# Mutations in a minibinder against a putative quinol monooxygenase

The target was a putative quinol monooxygenase from Pseudomonadota.

Target sequence: MSETALTALGVVRAKPGQERELGRRMAALLDPTRAEPGCIAYDLFQSTEDPAVWVLLERWRSAADLDAHVVTDHFAGFLARSDEVLDRPPDNFRLRRWPPDDLRVVS

Starting binder sequence: RSLTEDELYRELERLIREAEREGVAVARFDVEGRSVSFVVYKFRGRVYFGNPSELTPARVLERLQRRFPEVEFRR

Computed backbone of the complex, before any changes:
Amino acid sequence: MSETALTALGVVRAKPGQERELGRRMAALLDPTRAEPGCIAYDLFQSTEDPAVWVLLERWRSAADLDAHVVTDHFAGFLARSDEVLDRPPDNFRLRRWPPDDLRVVS
Amino acid sequence: RSLTEDELYRELERLIREAEREGVAVARFDVEGRSVSFVVYKFRGRVYFGNPSELTPARVLERLQRRFPEVEFRR
């Protein structure tokens, strides 16, 4: 039960001059990704300090649901042409909330 | 529905070659009773092999690494 939900972070960096185009392409992922059965949240952010840096903060019902996401047409379509707008391959991180519930002490 | 290790190797070899040609290739296969997704993509001429679930059998992965030393295998 406690292992079903997953937080994920996607971090990408735009080529110089491609910051807005990268943002447009990532924004196009929002509606189709949010429509996936396992997607709890899928939110796009741009760094206020470096406009090339964009972040997707993701919540999935399970690791299996995130696994299903990577074979969707909208995700594969983004990856297929991503070197047109990205400075480097995407970074992805799977995250757990810290501390775990069983380590926290409530007073 | 589950692939043998030889069948999985051949399917993943095909996927890598497809990504080399098309820029991206994705597939799901049953591996040891679990559905596992694979994403392979080309970025500036280099192929990146992704396995977000990390369920690829070690022997298959090692065989792919030997066959495709230029491919970047990611977690």

All structures and binding outcomes here were computed, and no affinity measurement supports them.

## The binder's first two strands and adjoining loops

Candidate 1 carried glutamate in place of Ala27, tyrosine in place of Phe43 and lysine in place of Arg75, and was predicted to be a much looser partner for the target. Phe43, on the binder's second strand, had rested against target Asp83, Leu86, Arg88 and Pro89, whereas Ala27 and Arg75 had made little or no contact. The candidate could not be placed reliably, leaving the cause unresolved, and the starting sequence remained the parent.

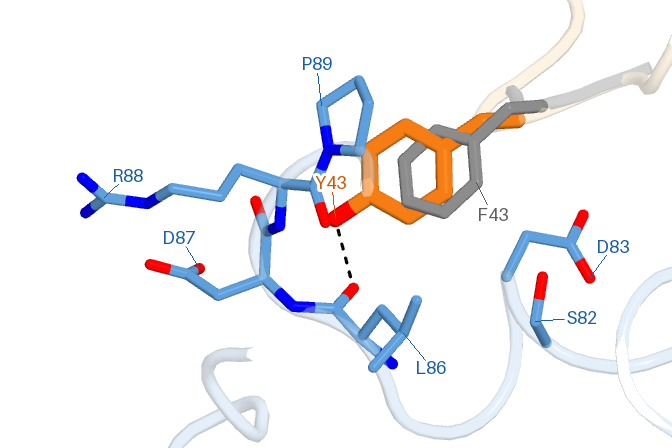
Tyrosine in place of Phe43 near target Asp83, Leu86, Arg88 and Pro89, with the old side chain gray, the new one orange and target residues blue. Only one of the repeated predictions is pictured each time, with dashes for its possible hydrogen bonds; the discussion ignores those that don't recur across predictions.

With lysine in place of Val26, on the first strand, candidate 2 was expected to attach more firmly. Valine had reached only target Val71. Lysine kept that contact, hydrogen-bonded to the Val71 backbone, extended along Thr72, Asp73 and Ala76, and formed a salt bridge with Asp73. Its long, positively charged side chain probably suited this partly acidic surface, outweighing hydrogen bonds lost between binder Ser37 and target Asp67. This became the parent sequence.

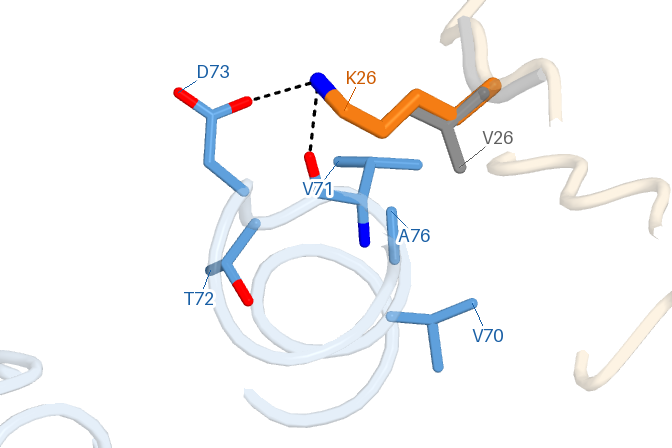
Lysine in place of Val26, with target Val71, Thr72, Asp73 and Ala76.

Taken together, phenylalanine in place of Gly23, leucine in place of Arg44 and glutamine in place of Tyr48 appeared to strongly disfavor predicted binding in candidate 3. The binder's loop residue Arg44 had hydrogen-bonded to target Asp83, Leu86 and Asp87, Tyr48 on the third strand had met Pro89, and Gly23 had grazed Ala80. Leucine cannot supply arginine's side-chain hydrogen bonds, but with no dependable model of the complex, no one mutation could be blamed. The set was dropped.

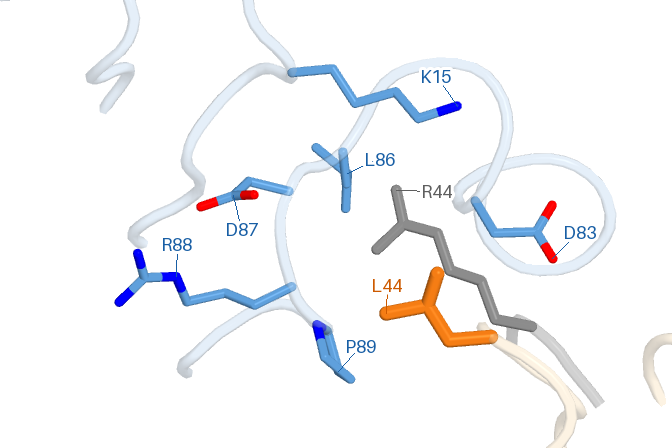
Leucine in place of Arg44, overlaid on the parent's pose, with target Lys15, Asp83, Leu86 and Asp87.

Candidate 4, with tryptophan in place of Phe43, was predicted to fall far short of the parent sequence. The larger ring occupied much the same site, exchanging target Ser82 for Asp87. However, binder Arg44 lost its backbone hydrogen bond to target Asp83, and Lys26 lost close contact with target Thr72 and Asp73. The added bulk may have shifted the binder, and phenylalanine was retained.

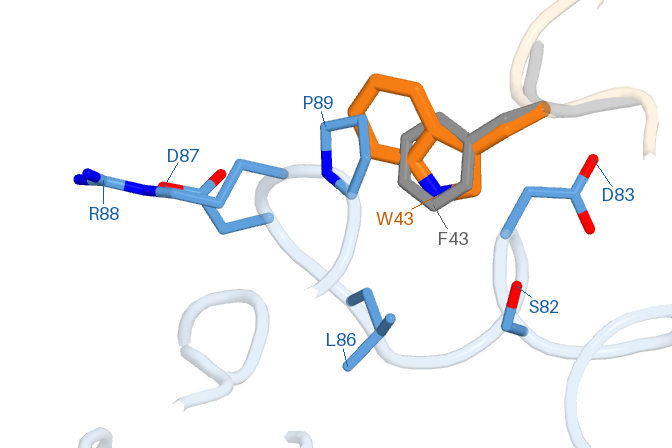
Tryptophan in place of Phe43, with target Ser82, Asp83, Leu86, Asp87, Arg88 and Pro89.

In candidate 5, arginine in place of Phe38, leucine in place of Phe43 and leucine in place of Arg44 were computed to be highly unfavorable for binding. Leu43 reached the same target residues as phenylalanine, and binder position 38 stayed peripheral. Leu44 removed a like-charge pairing with target Lys15 but gave up the hydrogen bonds to the Leu86 and Asp87 backbones. That loss may have mattered, although it was not tested alone. None of the mutations was kept.

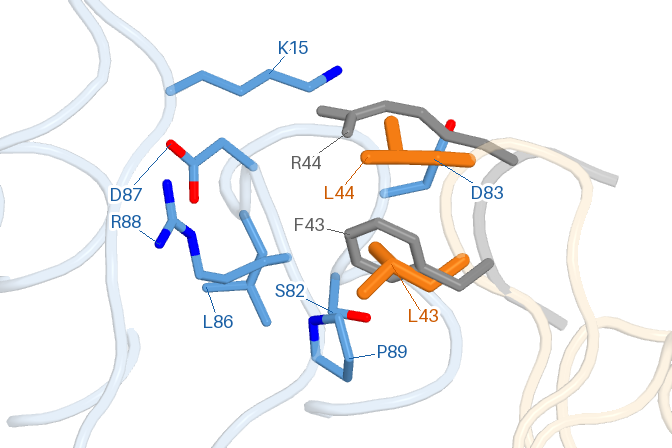
Leucine in place of both Phe43 and Arg44, with target Lys15, Asp83, Leu86, Asp87 and Pro89.

Tyrosine in place of Ala27, in candidate 6, was predicted to reduce affinity relative to the parent sequence. Both residues only brushed target Val71, yet binder Lys26 lost close contact with target Thr72 and Asp73, and Pro52 with Val70. Because side chains alternate along a strand, position 27 probably faced away from the target, where a larger residue could disturb the binder's fold. Alanine stayed.

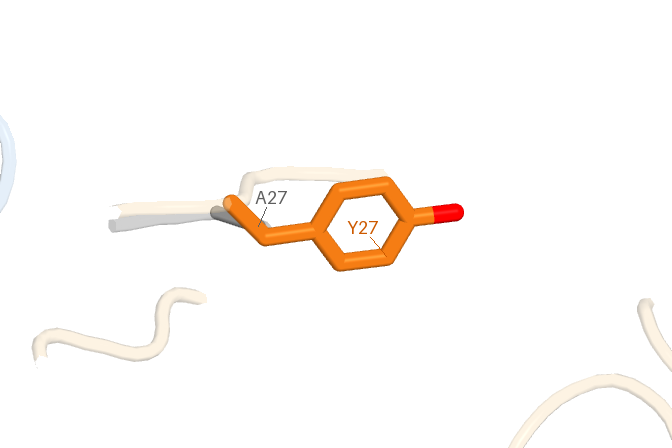
Tyrosine in place of Ala27, with no target residue near enough to be drawn.

With phenylalanine in place of Tyr41, candidate 7 was modelled as an essentially unchanged partner. This second-strand ring still met target Leu79 and added Pro89 and Pro90, while binder Val39 lost Leu79. The hydroxyl therefore seemed dispensable on this nonpolar patch. The parent sequence was kept.

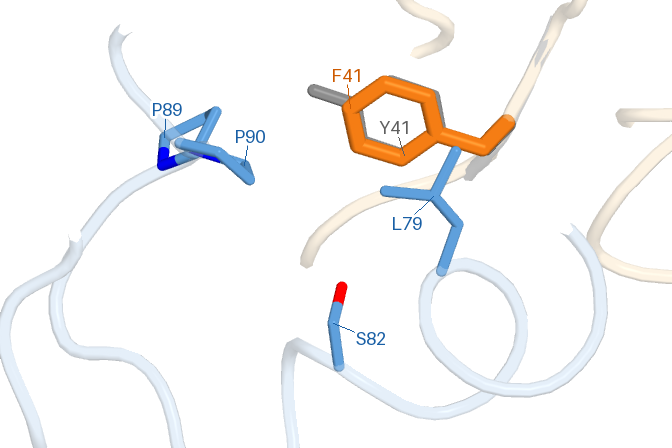
Phenylalanine in place of Tyr41, with target Leu79, Pro89 and Pro90.

## The surface around target Val70

Carrying glycine in place of Ser37, proline in place of Glu54 and aspartate in place of Glu72, candidate 8 was expected to attach more firmly. Glycine gave up the second-strand serine's hydrogen bond to the target Asp67 backbone. Binder Pro54, in a loop, made a new contact with target Arg94, while Asp72 remained off the interface. Binder Val39 also gained target Phe75 and Ala76, and Asn51 replaced Pro52 against Val70. The sheet may have settled more snugly, but the contributions could not be separated. All three mutations entered the parent sequence.

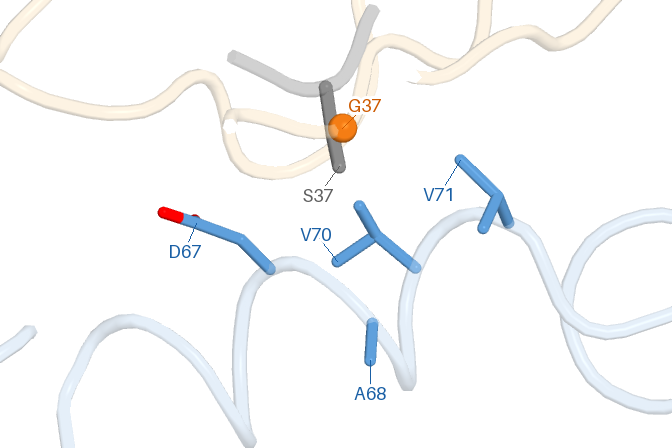
Glycine in place of Ser37, with target Asp67, Ala68, Val70 and Val71.

As a group, leucine in place of Asp30, phenylalanine in place of Ser35 and tyrosine in place of Gly50 appeared to favor predicted binding in candidate 9. Binder positions 30 and 35 made little or no contact before or after. On the third strand, Tyr50 lay against target Val70, Phe75 and Asn92, where glycine had only skimmed Val70. Binder Pro52 gained target Leu66, Val70 and Arg94, while Val39 and Asn51 ceded contacts. An aromatic ring filling a largely hydrophobic gap was a plausible explanation, though it was not isolated. This became the parent sequence.

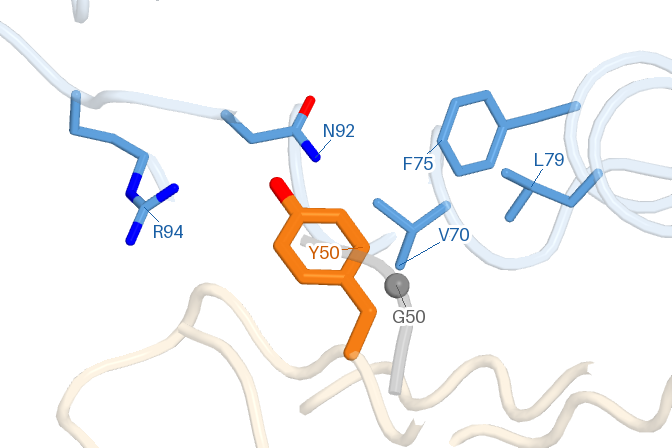
Tyrosine in place of Gly50, with target Val70, Phe75 and Asn92.

Candidate 10 combined phenylalanine in place of Tyr9, valine in place of Lys26 and valine in place of Pro52, and was predicted to underperform the parent sequence by a wide margin. Binder position 9, in the first helix, lay off the interface. Val26 kept only its contact with target Val71, losing the hydrogen bond and the Asp73 salt bridge, while Val52 left Leu66 and Val70 and hardly reached Arg94. The result agreed with candidate 2, although both losses may have contributed. The set was discarded.

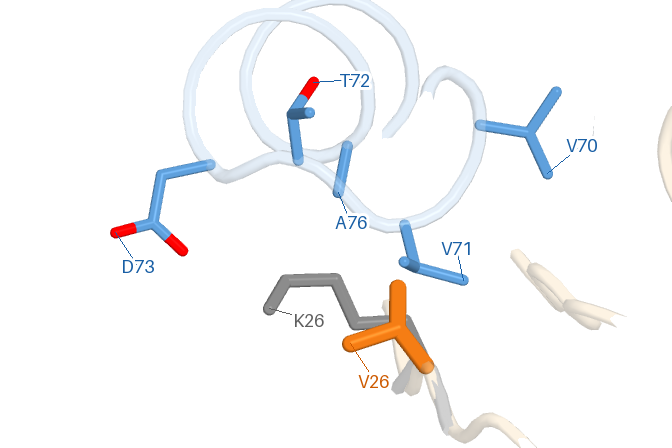
Valine in place of Lys26, with target Val71, Thr72, Asp73 and Ala76.

## The sheet facing target Leu79

Tryptophan in place of Val39, in candidate 11, was computed to be very unfavorable for binding. Valine, on the binder's second strand, had sat against target Leu79, and the mutant yielded no reliable binding arrangement. There was probably too little room between sheet and target helix for an indole ring, and valine was retained.

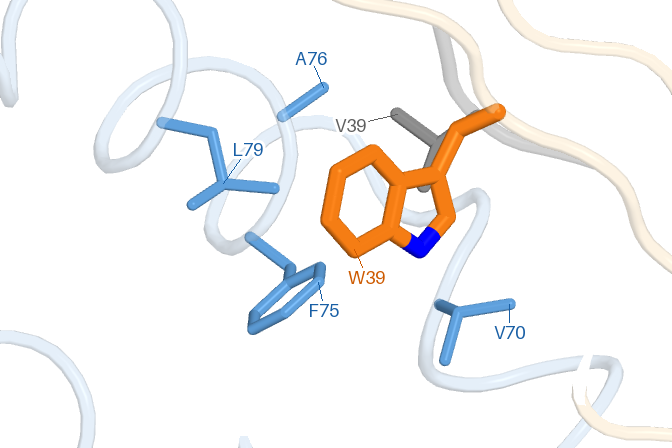
Tryptophan in place of Val39, with target Val70, Phe75, Ala76 and Leu79.

In candidate 12, phenylalanine in place of Arg28, histidine in place of Tyr41 and aspartate in place of Arg74 were predicted to reduce affinity sharply. Binder Phe28 added contacts with target Asp67 and Ala68, and His41 hydrogen-bonded to Ser82 and the Leu79 backbone. On the fourth strand, however, Asp74 lost arginine's salt bridge to target Asp91 and its hydrogen bond to the Pro90 backbone. Reversing the charge near Asp91 may have been costly, even though binder Arg75 took over the salt bridge. The parent sequence was kept.

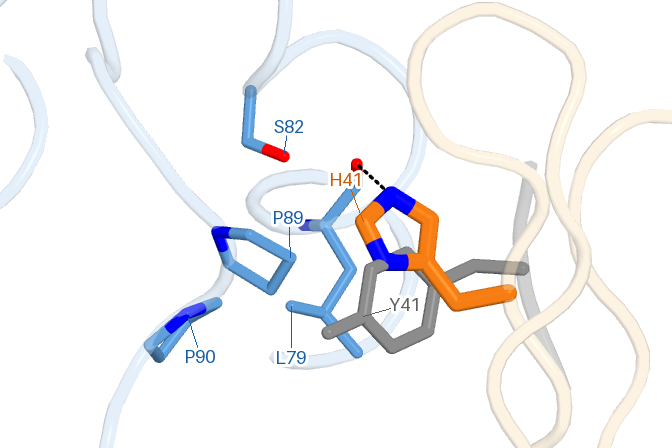
Histidine in place of Tyr41, with target Leu79, Ser82, Pro89 and Pro90.

## The binder's outer surface

With histidine in place of Arg1, alanine in place of Glu20 and lysine in place of Arg46, candidate 13 was modelled as about as tight a partner as the parent sequence. These positions, at the binder's N-terminus, first helix and third strand, had no persistent target contact in either form, which probably explained the tolerance. They were not carried forward.

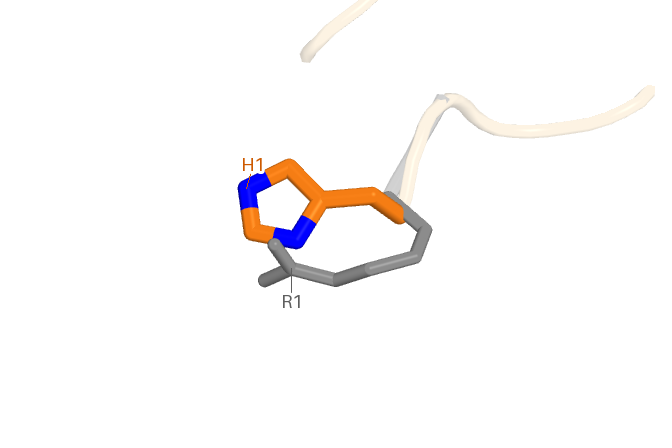
Histidine in place of Arg1, with no target residue close enough to show.

Carrying arginine in place of Ala58, candidate 14 was expected to attach with roughly equal firmness. Neither residue engaged the target from this position in the binder's second helix, so the added charge apparently found no partner there. The parent sequence was unchanged.

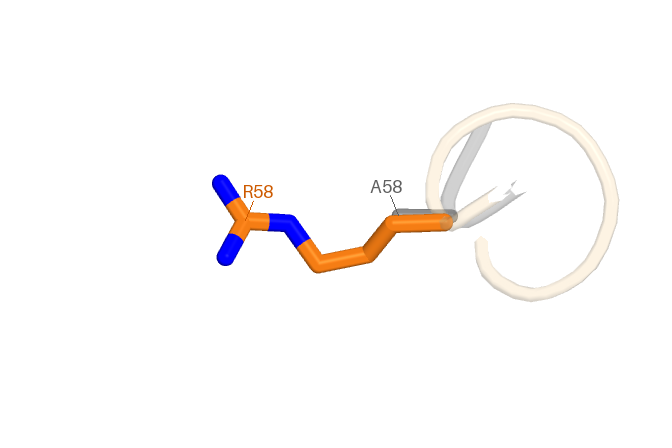
Arginine in place of Ala58, with no target residue within drawing range.

## The target loop from Leu86 to Pro90

Together, leucine in place of Phe43, alanine in place of Pro52 and tryptophan in place of Arg74 appeared to strongly disfavor predicted binding in candidate 15. Leu43 no longer reached target Ser82 or Asp87, Ala52 and Trp74 lost their target contacts altogether, and binder Arg44 lost hydrogen bonds to the target Asp83 and Leu86 backbones. With several anchors weakened at once, the decline could not be traced to one. The set was dropped.

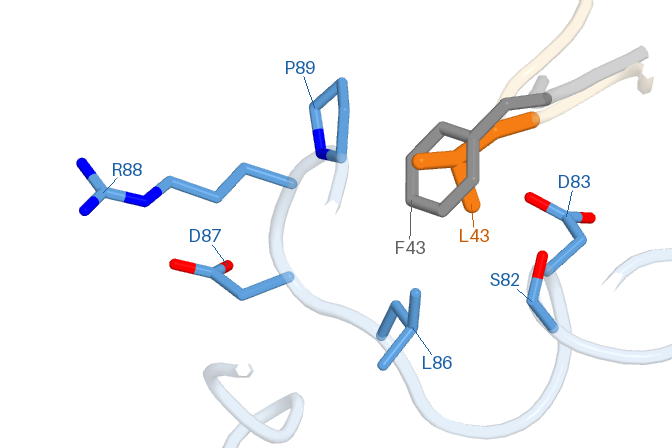
Leucine in place of Phe43, with target Ser82, Asp83, Leu86, Asp87, Arg88 and Pro89.

Candidate 16, with tyrosine in place of Phe43, was predicted to underperform the parent sequence. Tyrosine formed new hydrogen bonds to the backbones of target Leu86, Asp87 and Arg88, but binder Arg44 lost its bonds to the Asp83 and Leu86 backbones. The hydroxyl may have competed with arginine for the same loop, so added hydrogen bonds brought no net benefit. Phenylalanine stayed.

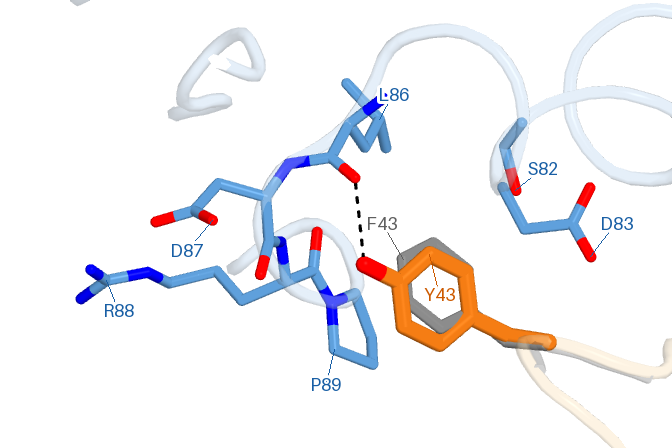
Tyrosine in place of Phe43, with target Asp83, Leu86, Asp87 and Arg88.

## The complete interface

Candidate 9 was the best design overall, with a confidently modelled interface and far better predicted binding than the starting sequence. Its new residues were Lys26, Leu30, Phe35, Gly37, Tyr50, Pro54 and Asp72.

Final binder sequence: RSLTEDELYRELERLIREAEREGVAKARFLVEGRFVGFVVYKFRGRVYFYNPSPLTPARVLERLQRRFPEVDFRR

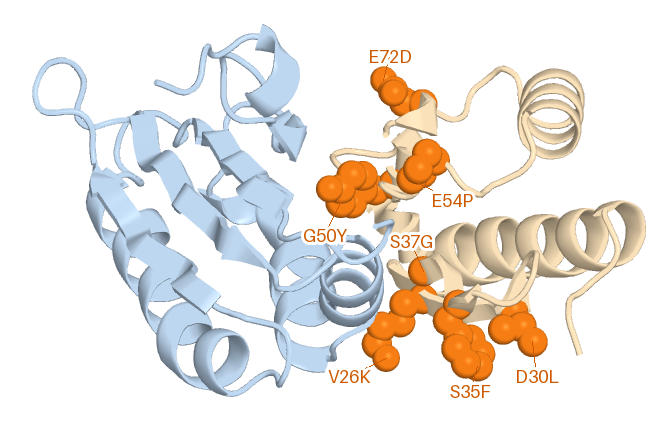
The whole final complex, with the target pale blue, the binder pale orange and side chains that differ from the start as orange spheres.

The predictions favored a hydrophobic sheet face bordered by positive side chains. At binder position 26, they favored lysine reaching target Asp73, the only gain traced to a single mutation. They also favored phenylalanine at 43 against the target's Leu86–Pro89 loop, and a compact valine at 39 with tyrosine or phenylalanine at 41 against target Leu79. Support for the other anchors came from combined mutations: binder Tyr50 and Pro52 around target Val70, Arg44 bonding to the target loop's backbone, and Arg74 pairing with target Asp91.

The predictions argued against extra bulk at binder positions 27, 39 and 43, against a hydroxyl at 43 and, less directly, against replacing Arg44, Pro52 or Arg74. The mutations confined to the binder's outer surface made little predicted difference.